User: How does a small protein grip a site where leucines and aromatic rings lie among charged side chains? It has to cover the greasy surface without leaving polar groups buried and unpaired. The target is a Treponema protein annotated "Transposase and inactivated derivatives", possibly just one domain of it.

Target: MAKKRQTFSKEFKAKVALEALREESTIQEIAVKYGVHPNQISQWKAQAIAGMADLFERPNKKSEEVRRQEEKESEYLKTIGEQKIELDYLKKKYRQLYGIEPPSWIK

Starting minibinder: SELYKEIEKTIKKVIRIMDKHVDDDDLAIDFIILLMEEGAPSPLAVVLFANGLARKFIEENKKDKKKREQLEKALKEIDELGKEIMQ

The predicted pose of the binder on its target:
Amino acid sequence: MAKKRQTFSKEFKAKVALEALREESTIQEIAVKYGVHPNQISQWKAQAIAGMADLFERPNKKSEEVRRQEEKESEYLKTIGEQKIELDYLKKKYRQLYGIEPPSWIK
Amino acid sequence: SELYKEIEKTIKKVIRIMDKHVDDDDLAIDFIILLMEEGAPSPLAVVLFANGLARKFIEENKKDKKKREQLEKALKEIDELGKEIMQ
């Protein structure tokens, strides 16, 4: 029977990779400390570096929490006052399409 | 869906208004094609966009008195339909 390979949580991998990046201990010392093969630690270190470089290439800096909150707020507005939002949207669309004010009967 | 059926019913009302007042079949067909291309999300939007298209067509035909007057009559009925929906 083949043995199952040990899996590591994302938090554990991050902890080990960060310790390797600090370079206060050698990869071999870290391997002994955590019971992880040195090649695995080197791979996690390389993955952490690549992920940080990808972050610096992104133009948008909006946090994930701010984006999630904006999505929630948009959903609440859609649920509450949908009739008013529809009227305001249609008046705006009308002005964009025809370049004139909507007729007086749409209030 | 019921919303889709109400949109279709409203488009048919606008078609009947155009047929009633506009005797230029090419003009009336062009109007309806443009109205359908706007992709109205509700019966109210159908009538609102029909108003906008009619006003645009009136401006485009302002030198043709007969066509302008026919389109103005159609616009008046389109606006009556809009007032009915808003009640």

Expert: The helical binder starts with its third and fourth helices against target L90, Y94, L97, P103 and W105, mixing nonpolar packing with hydrogen bonds. All structures and binding changes here are computed by a model, not measured. Each trial mutates the binder that is the running best.

User: The first trial is V47Y with D79M. Both original residues touch target W105, and D79 hydrogen-bonds to it. What happens?

Expert: The pair is predicted to be strongly deleterious, and no reliable binding arrangement emerges. Tyrosine may crowd the tryptophan, while methionine gives up aspartate's hydrogen bond. The start remains the running best.

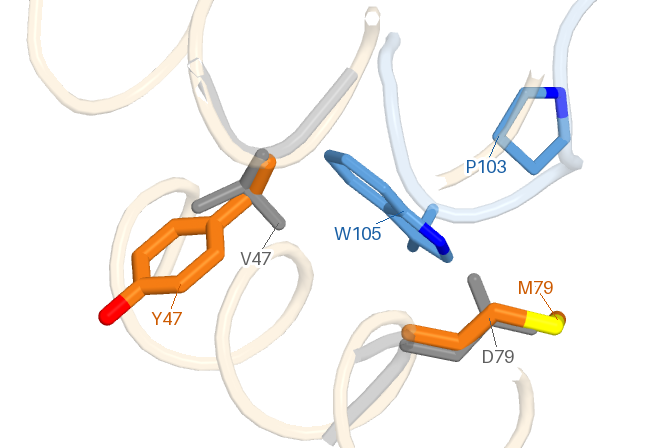
V47Y and D79M near target P103 and W105, with old side chains gray, new ones orange and target residues blue. Throughout, dashed lines are the polar contacts of just the one model drawn; the text follows the consensus of the predictions, so the two can differ.

User: What about L48D, G82N and K83R? Binder L48, in helix 3, nestles among target L90, Y94, P103, W105 and I106. In helix 4, G82 grazes target W105 and K83 rests on it.

Expert: The modelled interface deteriorates sharply, leaving the binder's placement uncertain. Burying aspartate's charge in a nonpolar patch is a plausible cause, though the other mutations may contribute.

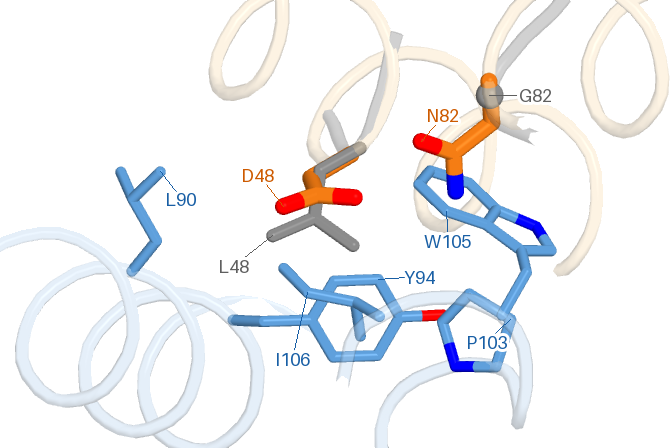
L48D and G82N beside target L90, Y94, P103, W105 and I106.

User: Next are N51F and K83E. Binder N51, in helix 3, hydrogen-bonds to target Y94 and touches P103, while binder K83 meets target W105.

Expert: The modelled interface improves greatly, and this becomes the running best. F51 lies against target Y94 and P103, and E83 still meets W105. Binder Y4 and I7 gain contact with target I49, while binder E38, L53 and D79 lose some packing. Phenylalanine may suit the neighboring rings, or the charge reversal may help; this trial cannot separate them.

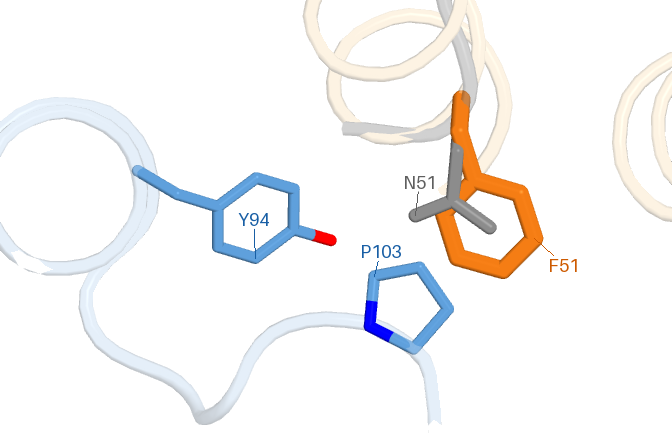
N51F beside target Y94 and P103.

User: Now E8K, L48A and F51N? Binder E8, in helix 1, forms a salt bridge with target K45, touches I49 and sits near E23. Binder L48 and F51 both contact target Y94 and P103.

Expert: This variant is far less likely to bind, by the model, and has no dependable pose. Lysine may repel target K45, and the other two mutations shrink the nonpolar surface, so the cause is ambiguous.

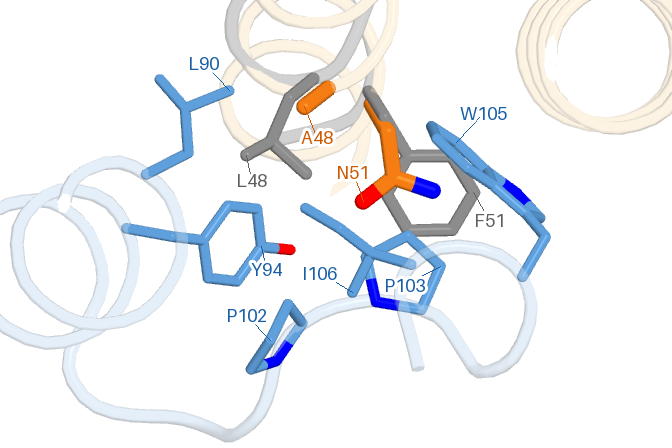
L48A and F51N among target L90, Y94, P103 and W105.

User: Take L48M, F49L and F51D, all in helix 3. Alongside L48 and F51, binder F49 touches target K93 and L97 and makes a backbone hydrogen bond to Y98.

Expert: They are predicted to be highly deleterious. The model cannot place the binder with confidence, perhaps because two aromatic rings disappear and a charge arrives beside target P103.

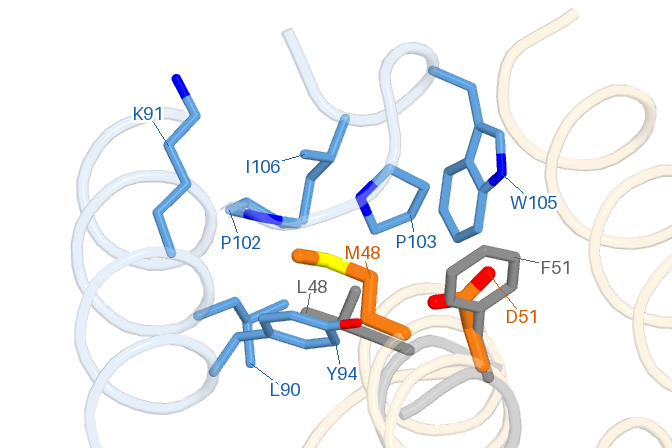
L48M and F51D near target L90, Y94, P103 and W105.

User: How do E8Q and S42T fare? E8 pairs with target K45, and S42, in a binder loop, hydrogen-bonds to target E86.

Expert: The modelled interface deteriorates greatly. Q8 holds no steady contact, and T42 only brushes target E86 and L90. Losing both polar links probably matters, despite the similar side-chain shapes.

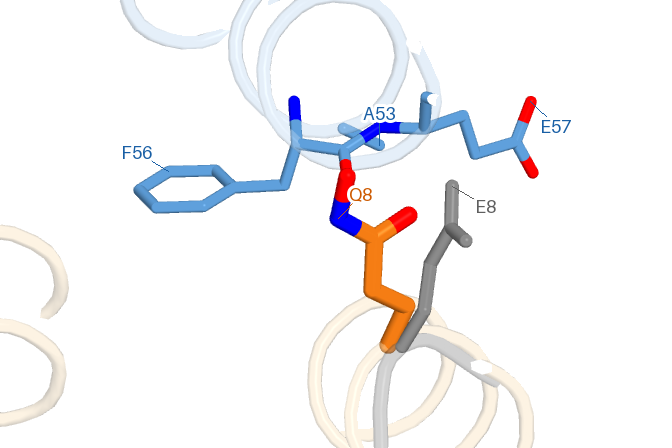
E8Q shown with target A53, F56 and E57.

User: And D25H, I29Y and D79T? In helix 2, D25 touches target L18 and forms a salt bridge with R22, while I29 leans on target K15. Binder D79 hydrogen-bonds to target W105.

Expert: Predicted binding falls steeply, with no trustworthy pose. Removing both aspartates likely costs their polar interactions, and tyrosine may be too bulky.

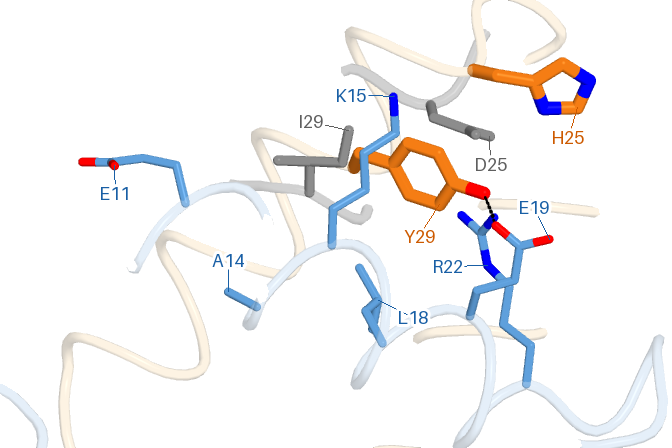
D25H and I29Y near target K15, L18 and R22.

User: Consider Y4L with V47Q. Binder Y4, in helix 1, covers target I49 and A50, and binder V47 touches target W105.

Expert: The pair is predicted to be strongly deleterious, and the new contacts are uncertain. Leucine may cover less than the ring does, while glutamine brings a polar amide to a nonpolar contact.

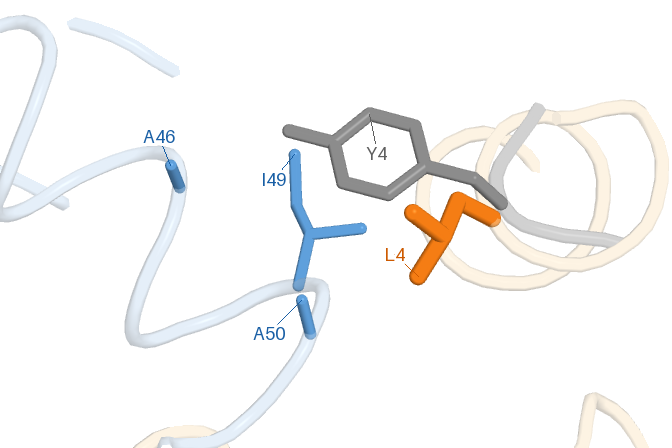
Y4L beside target A46, I49 and A50.

User: What if Y4R comes with E8K? Both original residues touch target I49, and E8 has its salt bridge to target K45.

Expert: Binding becomes much less likely, by the model, which settles on no convincing arrangement. Two new positive charges near target K45 could well be repulsive.

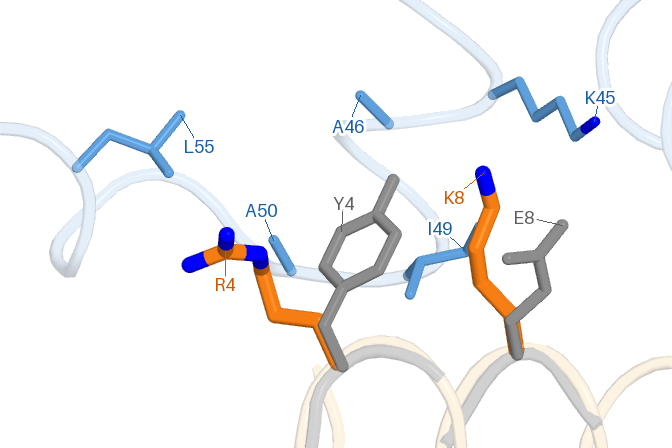
Y4R and E8K near target K45, I49 and A50.

User: Then M36Y and G82F? Binder M36, in helix 2, sits among target K13, A14, W44, Q47 and A48. Binder G82 skims target W105.

Expert: The modelled interface deteriorates severely, and the pose is unreliable. Both mutations add rigid rings, possibly where only a flexible or small residue fits.

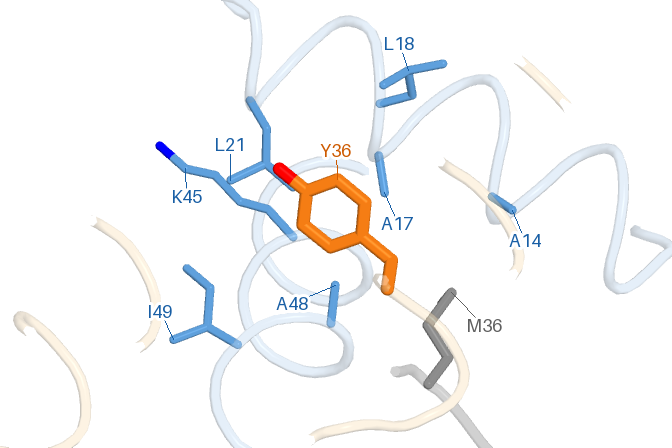
M36Y among target A14, A17, L18 and A48.

User: How about L48F, K63D and D79R? L48 sits against the patch around target L90 and Y94, loop residue K63 has no steady partner, and D79 bonds to target W105.

Expert: The set is predicted to be very deleterious, with no clear docking. Phenylalanine may overfill the patch, and arginine cannot accept a hydrogen bond from tryptophan as aspartate can.

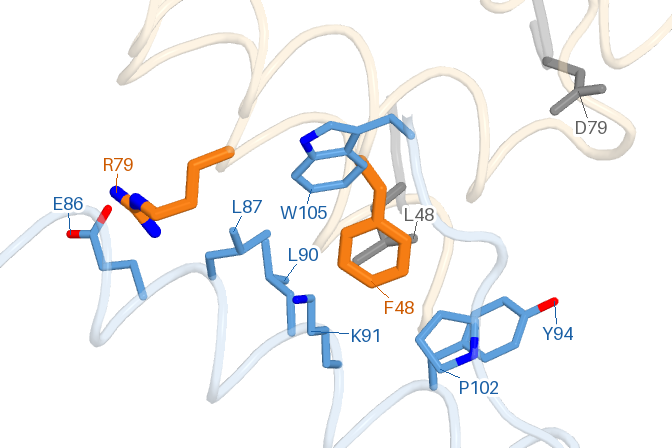
L48F and D79R near target L90, Y94 and W105.

User: Next, F51Y and M86G. Binder F51 lies on target Y94 and P103, and M86, in helix 4, on target W105.

Expert: The design is far less likely to bind, by the model, and its placement is doubtful. Glycine removes packing and may fray the helix, though tyrosine's added hydroxyl could also be responsible.

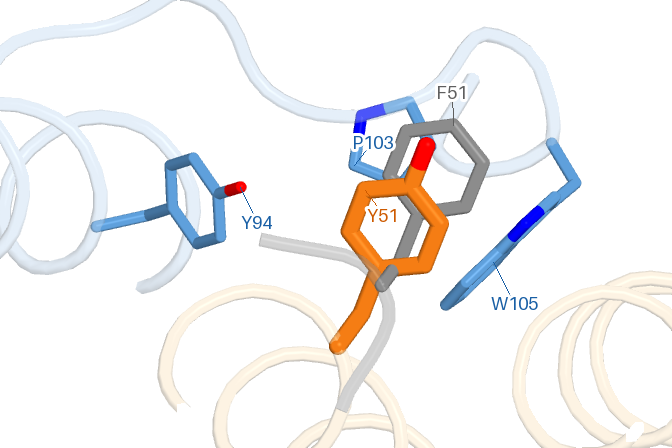
F51Y beside target Y94, P103 and W105.

User: What of E8D, E37D and D79H? E8 and helix 2's E37 form salt bridges with target K45 and K10 respectively, and D79 bonds to target W105.

Expert: The predicted loss is large, and no dependable complex appears. Aspartate keeps the charge but may fall short of the lysines. Histidine may separately disturb the tryptophan contact.

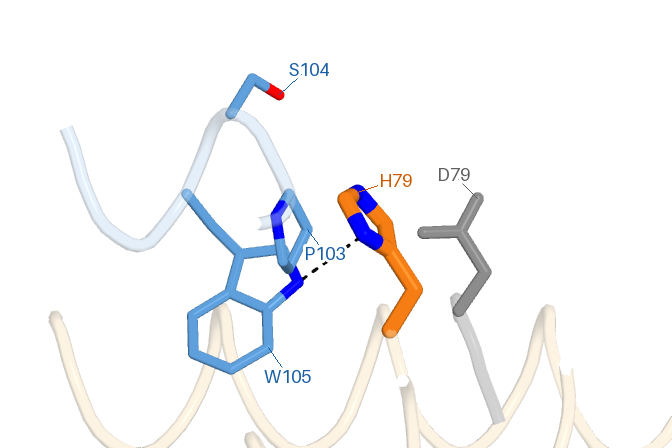
D79H near target P103, S104 and W105.

User: And Y4F, M36L and G82V? Y4 covers target I49 and A50, M36 lodges by target A14 and W44, and G82 just reaches target W105.

Expert: These are predicted to be strongly deleterious, leaving no reliable contacts to inspect. Branched side chains might fit poorly in place of methionine and glycine, but that is conjecture.

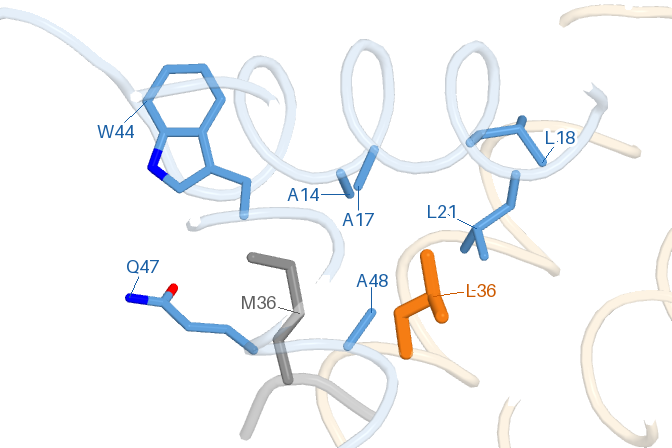
M36L among target A14, W44, Q47 and A48.

User: Now F51Q, L53E and E83F. F51 contacts target Y94 and P103, nearby L53 grazes target Y98, and E83 rests on target W105.

Expert: The modelled interface deteriorates drastically, with no credible pose. Making helix 3 more polar may suit the target's tyrosine patch poorly. The running best still carries only N51F and K83E.

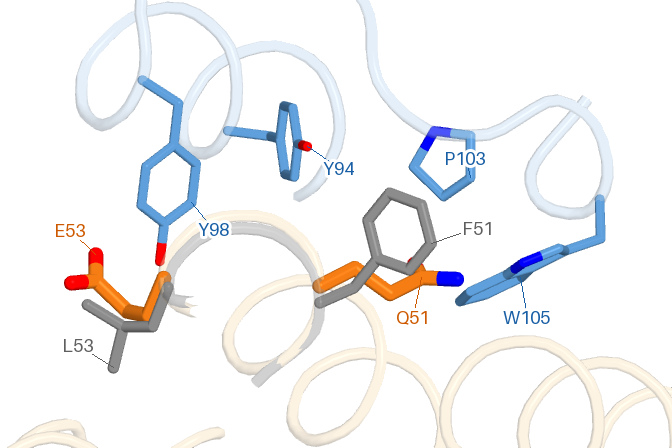
F51Q and L53E near target Y94, Y98, P103 and W105.

User: What about L48A, F51N and F57Y? L48 touches target L90, Y94, P103 and I106, and F51 shares Y94 and P103. F57, also in helix 3, has no steady target contact.

Expert: The combination is predicted to be beneficial and becomes the running best. Binder A48 touches only target L90, N51 regains its hydrogen bond to target Y94, and Y57 has no steady partner. Binder E38, L53 and D79 recover packing, while binder I11, S42 and A45 lose contacts with target L21, E86 and L90 respectively.

The contacts do not readily explain the gain. L48A and F51N also appear in the deleterious trial with E8K, which suggests that E8K hurts, F57Y helps indirectly, or both.

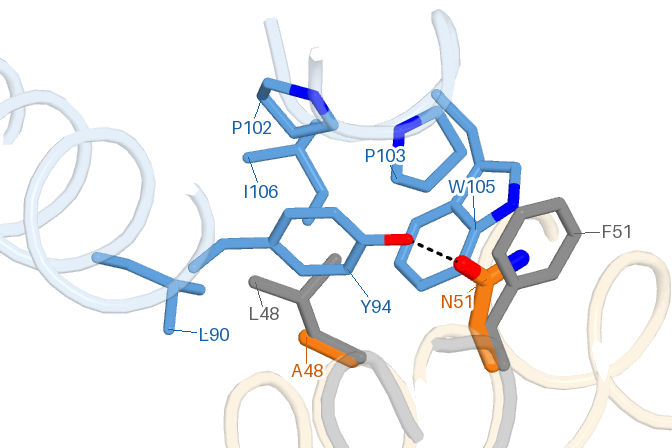
L48A and F51N beside target L90, Y94, P103 and I106.

User: Next are D25A, E38N and D79E. D25 pairs with target R22. E38, in helix 2, pairs with target K93 and touches L97. D79 both bonds to and rests on target W105.

Expert: The modelled interface deteriorates. A25 only brushes target L18 and R22, N38 trades the salt bridge for a hydrogen bond to target K93 and leaves L97, and E79 touches target W105 without bonding. Binder L53 and M86 lose some packing too. Weaker polar pairing is a likely reason.

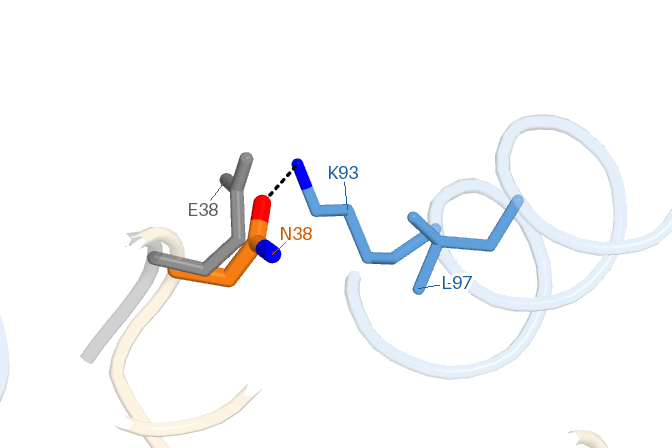
E38N beside target K93 and L97.

User: And Y4G, I7M and L35P? Y4 and I7 meet target I49, and L35, in helix 2, meets target A48.

Expert: They are predicted to be strongly deleterious, and the binder finds no reliable position. Glycine strips away a ring, and proline probably disrupts the helix.

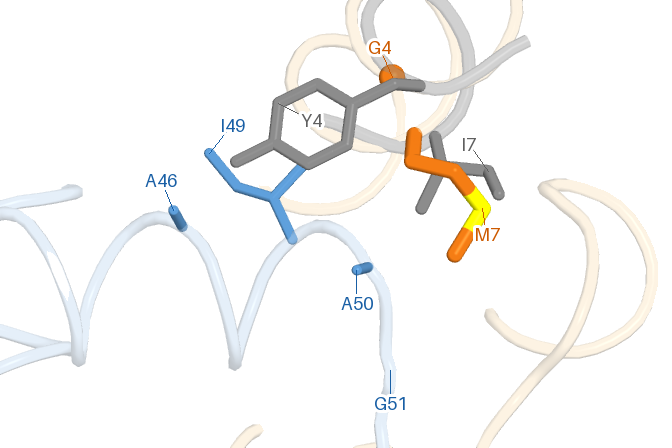
Y4G and I7M near target A46, I49, A50 and G51.

User: Which design is best overall, and what does this target want?

Expert: The best carries L48A, F57Y and K83E, with N51 restored, and is far more likely to bind than the start, by the model.

Final design: SELYKEIEKTIKKVIRIMDKHVDDDDLAIDFIILLMEEGAPSPLAVVAFANGLARKYIEENKKDKKKREQLEKALKEIDELGEEIMQ

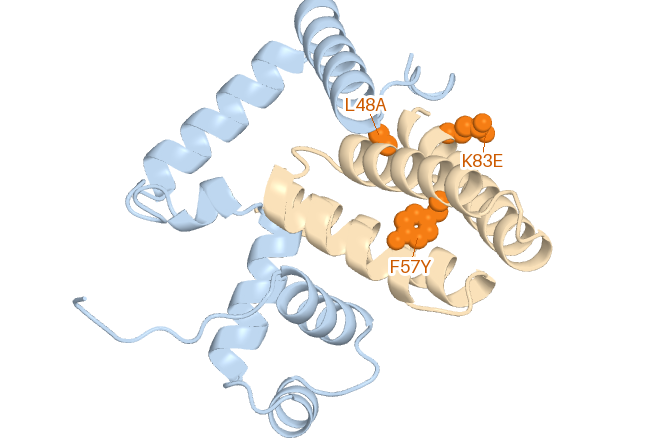
The final complex, with the target pale blue, the binder pale orange and side chains that differ from the start as orange spheres.

The predictions favor covering two nonpolar regions. In one, binder Y4, I7 and I11 meet target I49, while flexible M36 lodges beside target W44. In the other, binder F49 meets target L97, and V47 and M86 meet target W105. Alanine can serve at binder position 48, and either asparagine or phenylalanine at 51.

Around this packing, they favor acidic binder residues E8, D25, E37 and E38 facing target K45, R22, K10 and K93 respectively, with binder D79 hydrogen-bonding to target W105. They disfavor reversing, removing or shortening those acids, putting charges on nonpolar patches, enlarging binder G82, and placing glycine or proline at helical contacts. Since every trial combines mutations, each preference remains an inference.